Designing a minibinder for a molybdenum cofactor carrier

The target, a molybdenum cofactor carrier from Glomeromycetes, or possibly one domain of it: MSKPKFTIRSDGQFGADIGALDAAMEFNETNKSFILEITGWCPKGRRAEGAKIDKKYPLKETTTNNYNQAIEQNIKDSDGTLILLLEGNDADKETTHAIEKAKEFNKPSRTIILSNDSQENINQTLNWLKDTNIEHLNVKGPRESNTSGIGEKTHSFILDLLKELSTNPDFFKK

The starting binder, 70 residues long: QKPTKAERVLPKFKAAQYYQKFDPEQIKNFEKLLDLLKNGGEEDVKEFIKSLEDEDMKEDFEDLLEDLDQ

The site is mostly loops. The binder's first helix lies against target F14, I18, E144 and S145, with binder K12 forming a salt bridge to target E49. Its fourth helix presents acidic side chains to target R47 and K52, while binder F22 and F30 rest on target A51 and G50. All structures and binding outcomes here come from computation, and none has been measured. Each variant is compared with the parent sequence, meaning the best design so far.

1. How would binding shift if the binder took on Q20→I? It would probably stay about the same, so the starting design remains the parent sequence. Q20, in the loop after the binder's first helix, touches target A51 and hydrogen-bonds to the backbone of target K52. Isoleucine gives up that bond but reaches target F14, and binder Q26 takes over bonding to the K52 backbone. The gains and the loss may simply cancel.

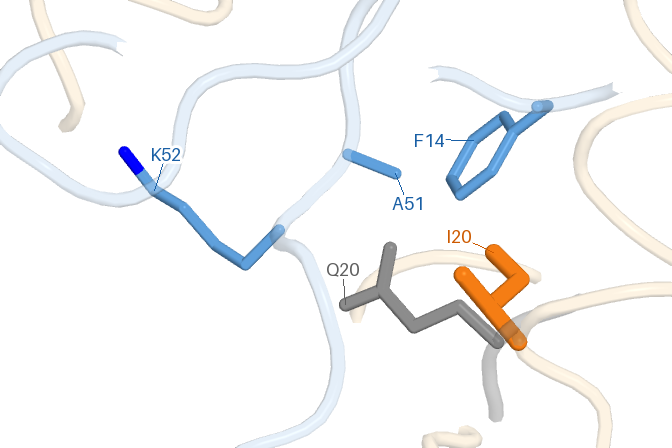
Q20→I beside target F14, A51 and K52, with the old side chain gray, the new one orange and target residues blue. Throughout, dashed lines are the polar contacts of just the one model drawn; the discussion ignores those that don't recur across predictions.

2. What is the expected outcome of A16→T? Binding is likely impaired. In the first helix, alanine rests against target F14, whereas threonine only grazes target E144 and S148. The binder shifts, gaining a salt bridge from its K21 to target D22 but losing the one from its K12 to target E49. A branched, polar side chain may fit poorly beside the target's aromatic ring.

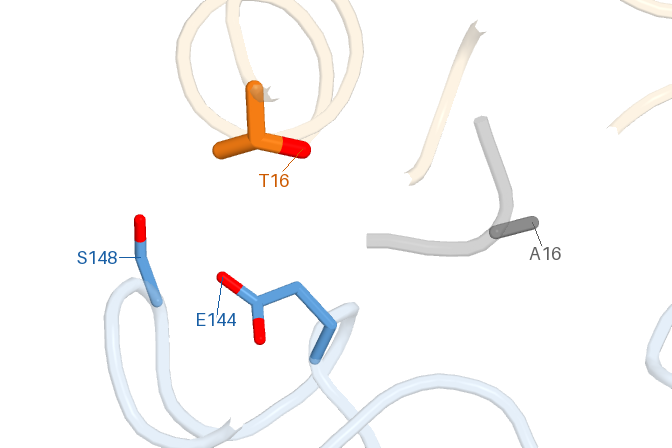
A16→T near target E144 and S148, with the old binder overlaid on the new pose.

3. Does a variant with Q20→M and M57→I at least match the parent sequence? Yes, it is predicted to surpass it, and both substitutions carry forward. In the loop, M20 exchanges glutamine's hydrogen bond for packing against target F14 and K52. In the fourth helix, I57 settles on target G50 and K52, where methionine only brushed G50, and binder F61 now meets G50 too. Better nonpolar coverage is a plausible cause, though neither substitution can be credited alone.

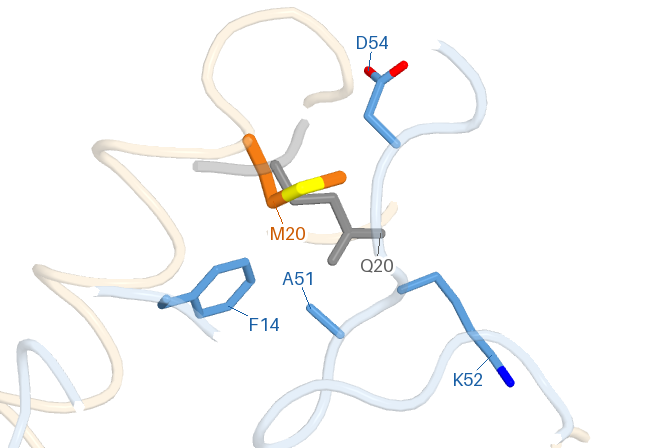
Q20→M among target F14, A51, K52 and D54.

4. With P11→K and Y19→G, would you call the binder stronger or weaker? Much weaker, by prediction. Both positions lie in the first helix. Lysine loses proline's contact with target S145 and finds no lasting partner. Y19 covers target F14, G15 and I18 and both touches and hydrogen-bonds to target E144, while glycine scarcely reaches target D22. Removing so broad a contact probably costs a great deal, but the pair leaves each substitution's share unknown.

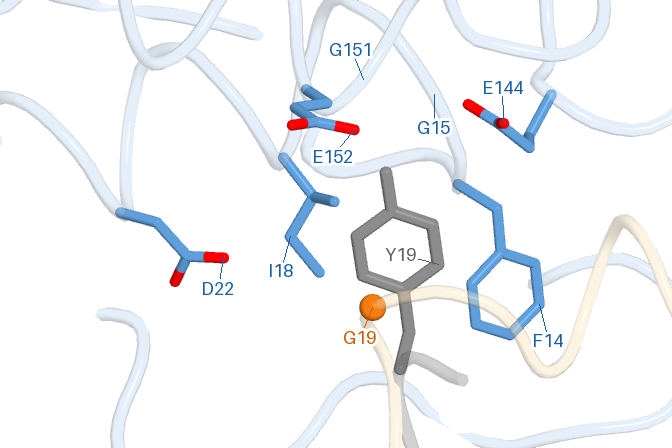
Y19→G with target residues including F14, I18, D22 and E144.

5. Does I57→T with E59→Q make the binder bind better? No, it is expected to bind worse. In the fourth helix, the smaller, more polar threonine keeps target G50 but lets go of K52. Glutamine still lies against target R47 and hydrogen-bonds to target N65, but has no charge for glutamate's salt bridge with R47. Either loss could account for the decline.

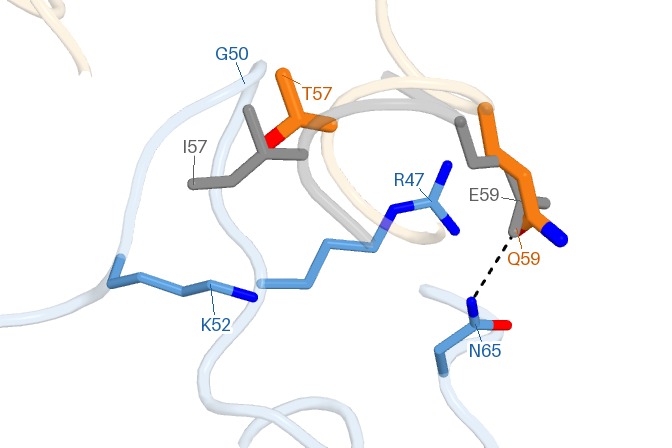
I57→T and E59→Q facing target R47, G50, K52 and N65.

6. How would binding respond to Y19→M together with E59→Y? It would likely weaken sharply. The first helix gives up the tyrosine that spans target F14, G15, I18 and E144, and the fourth gives up a charge paired with target R47. The variant cannot be placed reliably on the target, so there are no new contacts to interpret, and those removals are only possible causes.

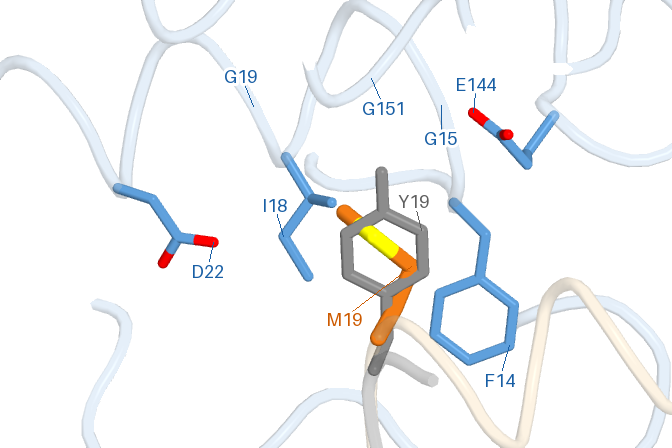
Y19→M with nearby target residues including F14, G15, I18 and E144.

7. What should we expect of Q26→F relative to the parent sequence? Binding is likely poorer. Q26, in the binder's second helix, leans on target K52 and hydrogen-bonds to its backbone. Phenylalanine cannot make that bond and touches target A51 instead, while binder Y19 loses its hydrogen bond to target E144. An exposed stretch of backbone may be better served by a polar partner than by a ring.

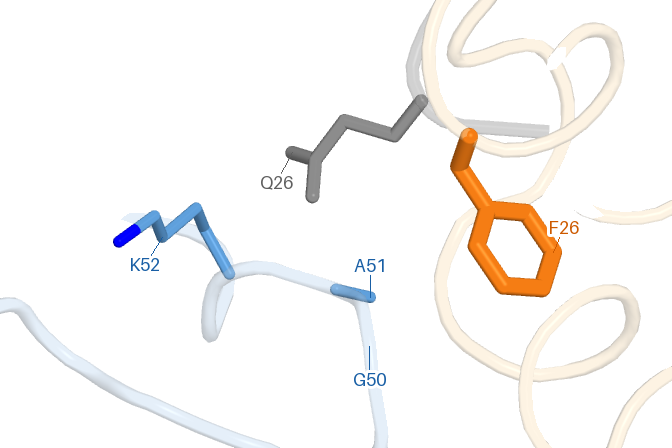
Q26→F next to target G50, A51 and K52.

8. If you need a binder at least as good as the parent sequence, does Q26→F with I57→E clear that bar? No, it is predicted to fall short. F26 lies on target G50 and A51, again without the bond to the K52 backbone. Glutamate at binder position 57 might seem a natural partner for that lysine, yet it touches only target G50, losing isoleucine's packing on K52. Placing opposite charges near each other does not guarantee a salt bridge.

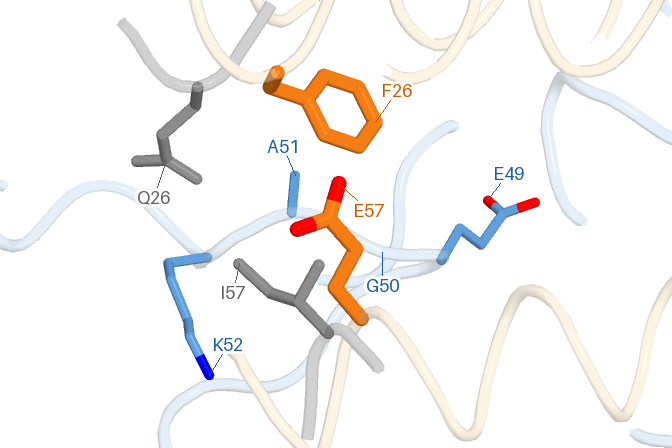
Q26→F and I57→E along target E49, G50, A51 and K52.

9. Does A15→G improve binding? No, modelled binding goes down. This first-helix alanine sits against target F14 and E144, and glycine hardly reaches either. Binder M20 also loses contact with target K52. Even a methyl group seems to fill useful space here, and glycine's flexibility may loosen the helix as well.

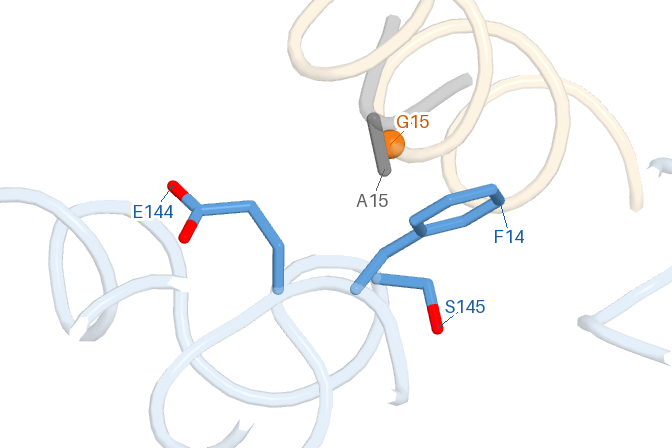
A15→G opposite target F14, E144 and S145.

10. Which way would P11→E move binding? It would likely weaken it. Proline rests on target S145, but glutamate makes no persistent contact with the target. Farther along the binder's first helix, A15 leaves target F14 and Y19 loses its hydrogen bond to target E144. Proline may help position this whole stretch of helix.

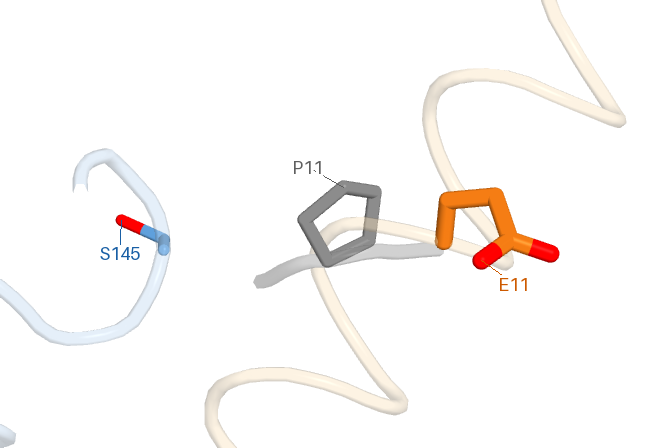
P11→E beside target S145.

11. What is the outlook for P11→I? Binding is likely reduced. Isoleucine is nonpolar like proline, yet it only skims target S145, and the same contacts of binder A15 and Y19 disappear as with glutamate. Since charged and nonpolar replacements both fare worse, proline's compact, rigid shape is probably what suits this position.

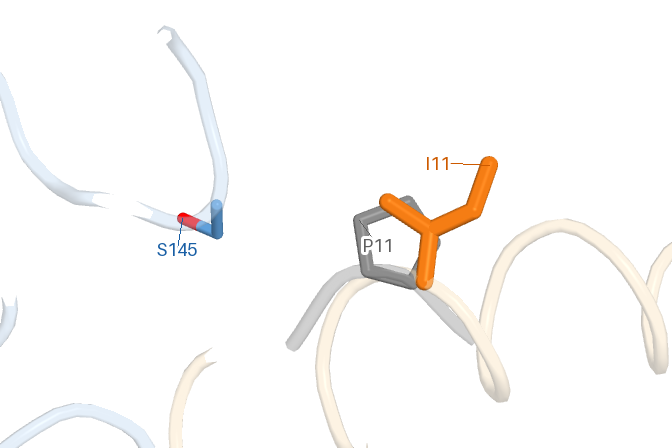
P11→I beside target S145.

12. Does a variant with Q26→F and F61→S measure up to the parent sequence? No, it is computed to fall far short. F26 again trades target K52 for G50 and A51. In the fourth helix, serine loses the contact that F61 makes with target G50, and binder P11 and A15 slip off target S145 and F14. The drop exceeds that for Q26→F alone, which suggests that the ring at 61 matters, perhaps also by supporting the binder's fold.

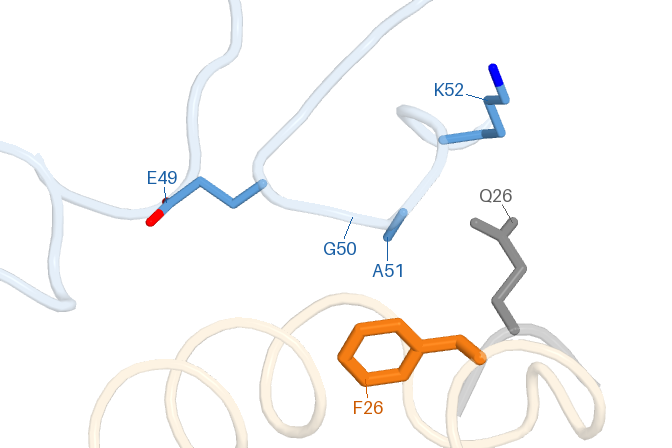
Q26→F against target E49, G50, A51 and K52.

13. Would D60→N give a stronger or a weaker binder? Stronger, by prediction, and it joins M20 and I57 in the parent sequence. In the fourth helix, aspartate forms a salt bridge with target R47 and hydrogen-bonds to target Y67 and the backbone of E49 and G50. With the similarly sized but neutral asparagine, the binder shifts. N60 lies on target G50, A51 and K52 and hydrogen-bonds to K52. Binder F22 and D56 gain packing on target A51 and K52, although Y19 leaves target E144. The benefit seems to come from reseating the interface, so even a well-connected residue can be worth changing.

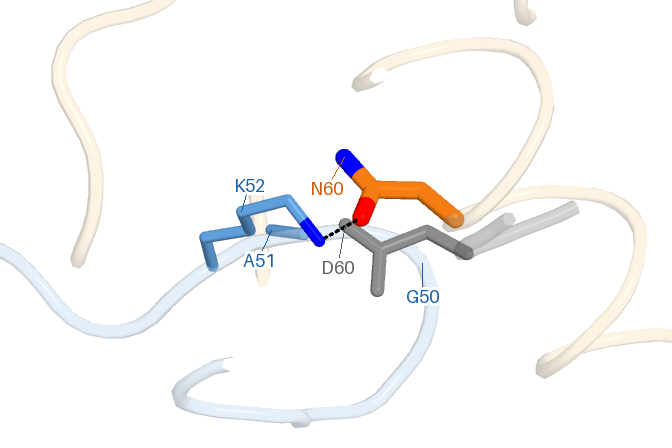
D60→N at target G50, A51 and K52, with the old binder overlaid on the new pose.

14. Does pairing A15→W with N60→W help binding? No, it is expected to be far worse. The largest side chain replaces both an alanine tucked against target F14 and E144 and an asparagine fitted to target G50, A51 and K52. Crowding is a reasonable guess, but no trustworthy arrangement of the complex emerges to show which position is responsible.

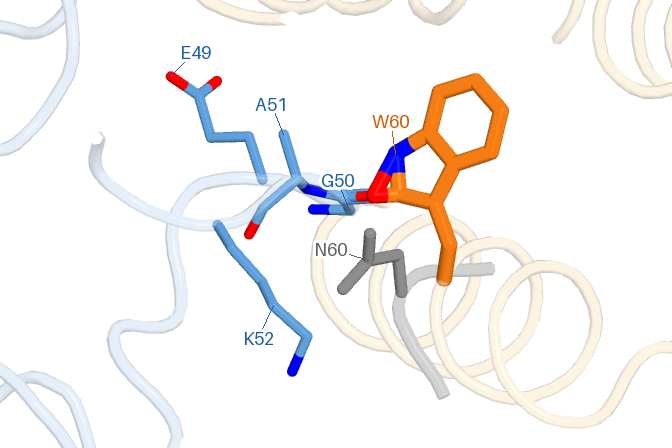
N60→W with target E49, G50, A51 and K52.

15. How would binding change with M20→F and L64→I? It would probably weaken greatly. In the parent sequence, the binder's loop residue M20 now touches target F14, I53 and D54. Phenylalanine keeps these and adds A51, while position 64 in the fourth helix meets target G50 as either leucine or isoleucine. The contacts do not explain the drop. A rigid ring might fit less comfortably than flexible methionine, or isoleucine might suit the helix less well.

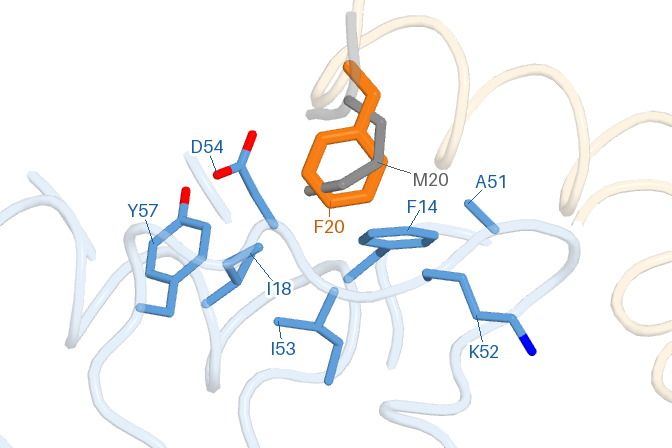
M20→F among target residues including F14, A51, I53 and D54.

16. What outcome would you expect from N60→F? Binding is likely severely impaired. The ring stays on target G50 and A51 but loses asparagine's packing and hydrogen bond with K52. Binder M20 comes away from target I53 and D54, and binder K12 moves near the like charge of target R143. The position appears to favor a small, neutral hydrogen-bonding group over aromatic bulk.

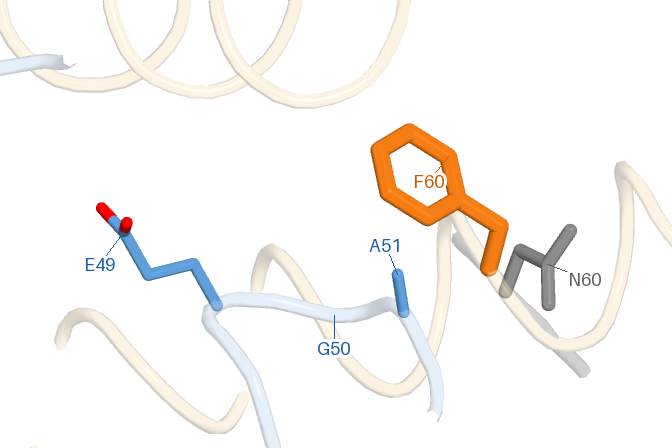
N60→F near target E49, G50 and A51, with the old binder overlaid on the new pose.

17. Is the A15→M variant at least as good as the parent sequence? No, its predicted binding is far weaker. Methionine keeps alanine's contact with target E144 but loses F14. Binder P11 leaves target S145, and binder K12 stops packing against target E49 and approaches the positively charged target R143. A long side chain probably pushes the first helix out of place. Taken with the glycine result, this suggests a space sized for alanine.

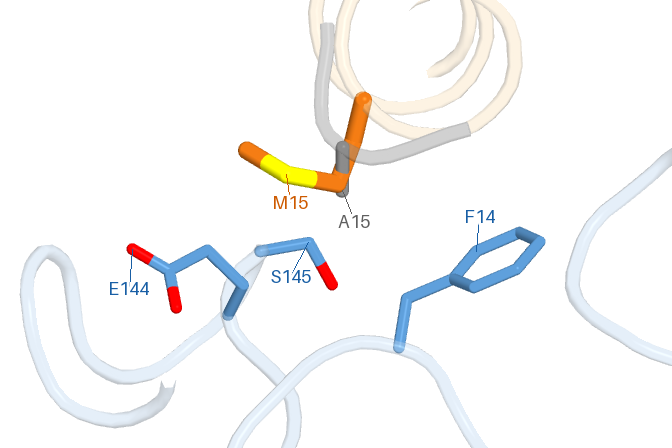
A15→M opposite target F14, E144 and S145.

The best design overall carries Q20→M, M57→I and D60→N. It is predicted to bind far better than the start, with a confidently modelled interface.

Its sequence: QKPTKAERVLPKFKAAQYYMKFDPEQIKNFEKLLDLLKNGGEEDVKEFIKSLEDEDIKENFEDLLEDLDQ

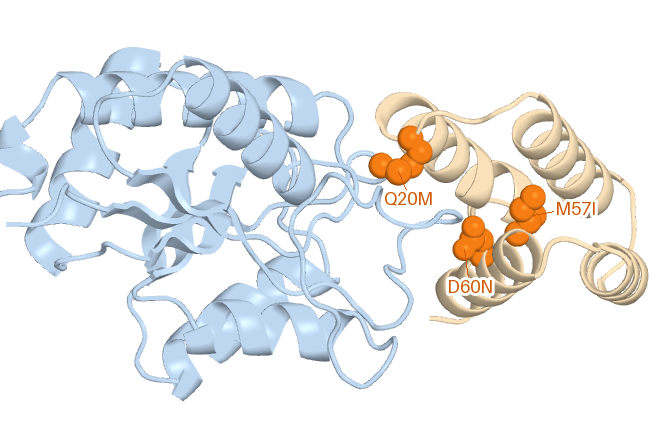
The whole final complex, with the target pale blue, the binder pale orange and side chains that differ from the start as orange spheres.

What does this target want from a binder? Around target F14, I18 and S145, the predictions favor closely sized, largely nonpolar side chains: proline at binder position 11, alanines at 15 and 16, tyrosine at 19 and methionine at 20. The evidence for the last two comes only from paired substitutions.

Along the target loop from G50 to K52, they favor a neutral amide at binder position 60, surrounded by the nonpolar F22, F30 and L64. I57, F61 and the polar Q26 also look worth keeping, although they were tested only before the binder shifted with N60. Complementary charges complete the final interface, with binder K12 pairing with target E49, binder E59 with target K52, and binder D63, E66 and D67 with target R47.

The predictions argue against replacing binder P11, shrinking or enlarging A15, putting threonine at 16, or placing aromatic rings at 26 or 60. Variants that remove Y19 or F61 also fare very poorly. Overall, they favor side chains that fit this surface closely over added bulk.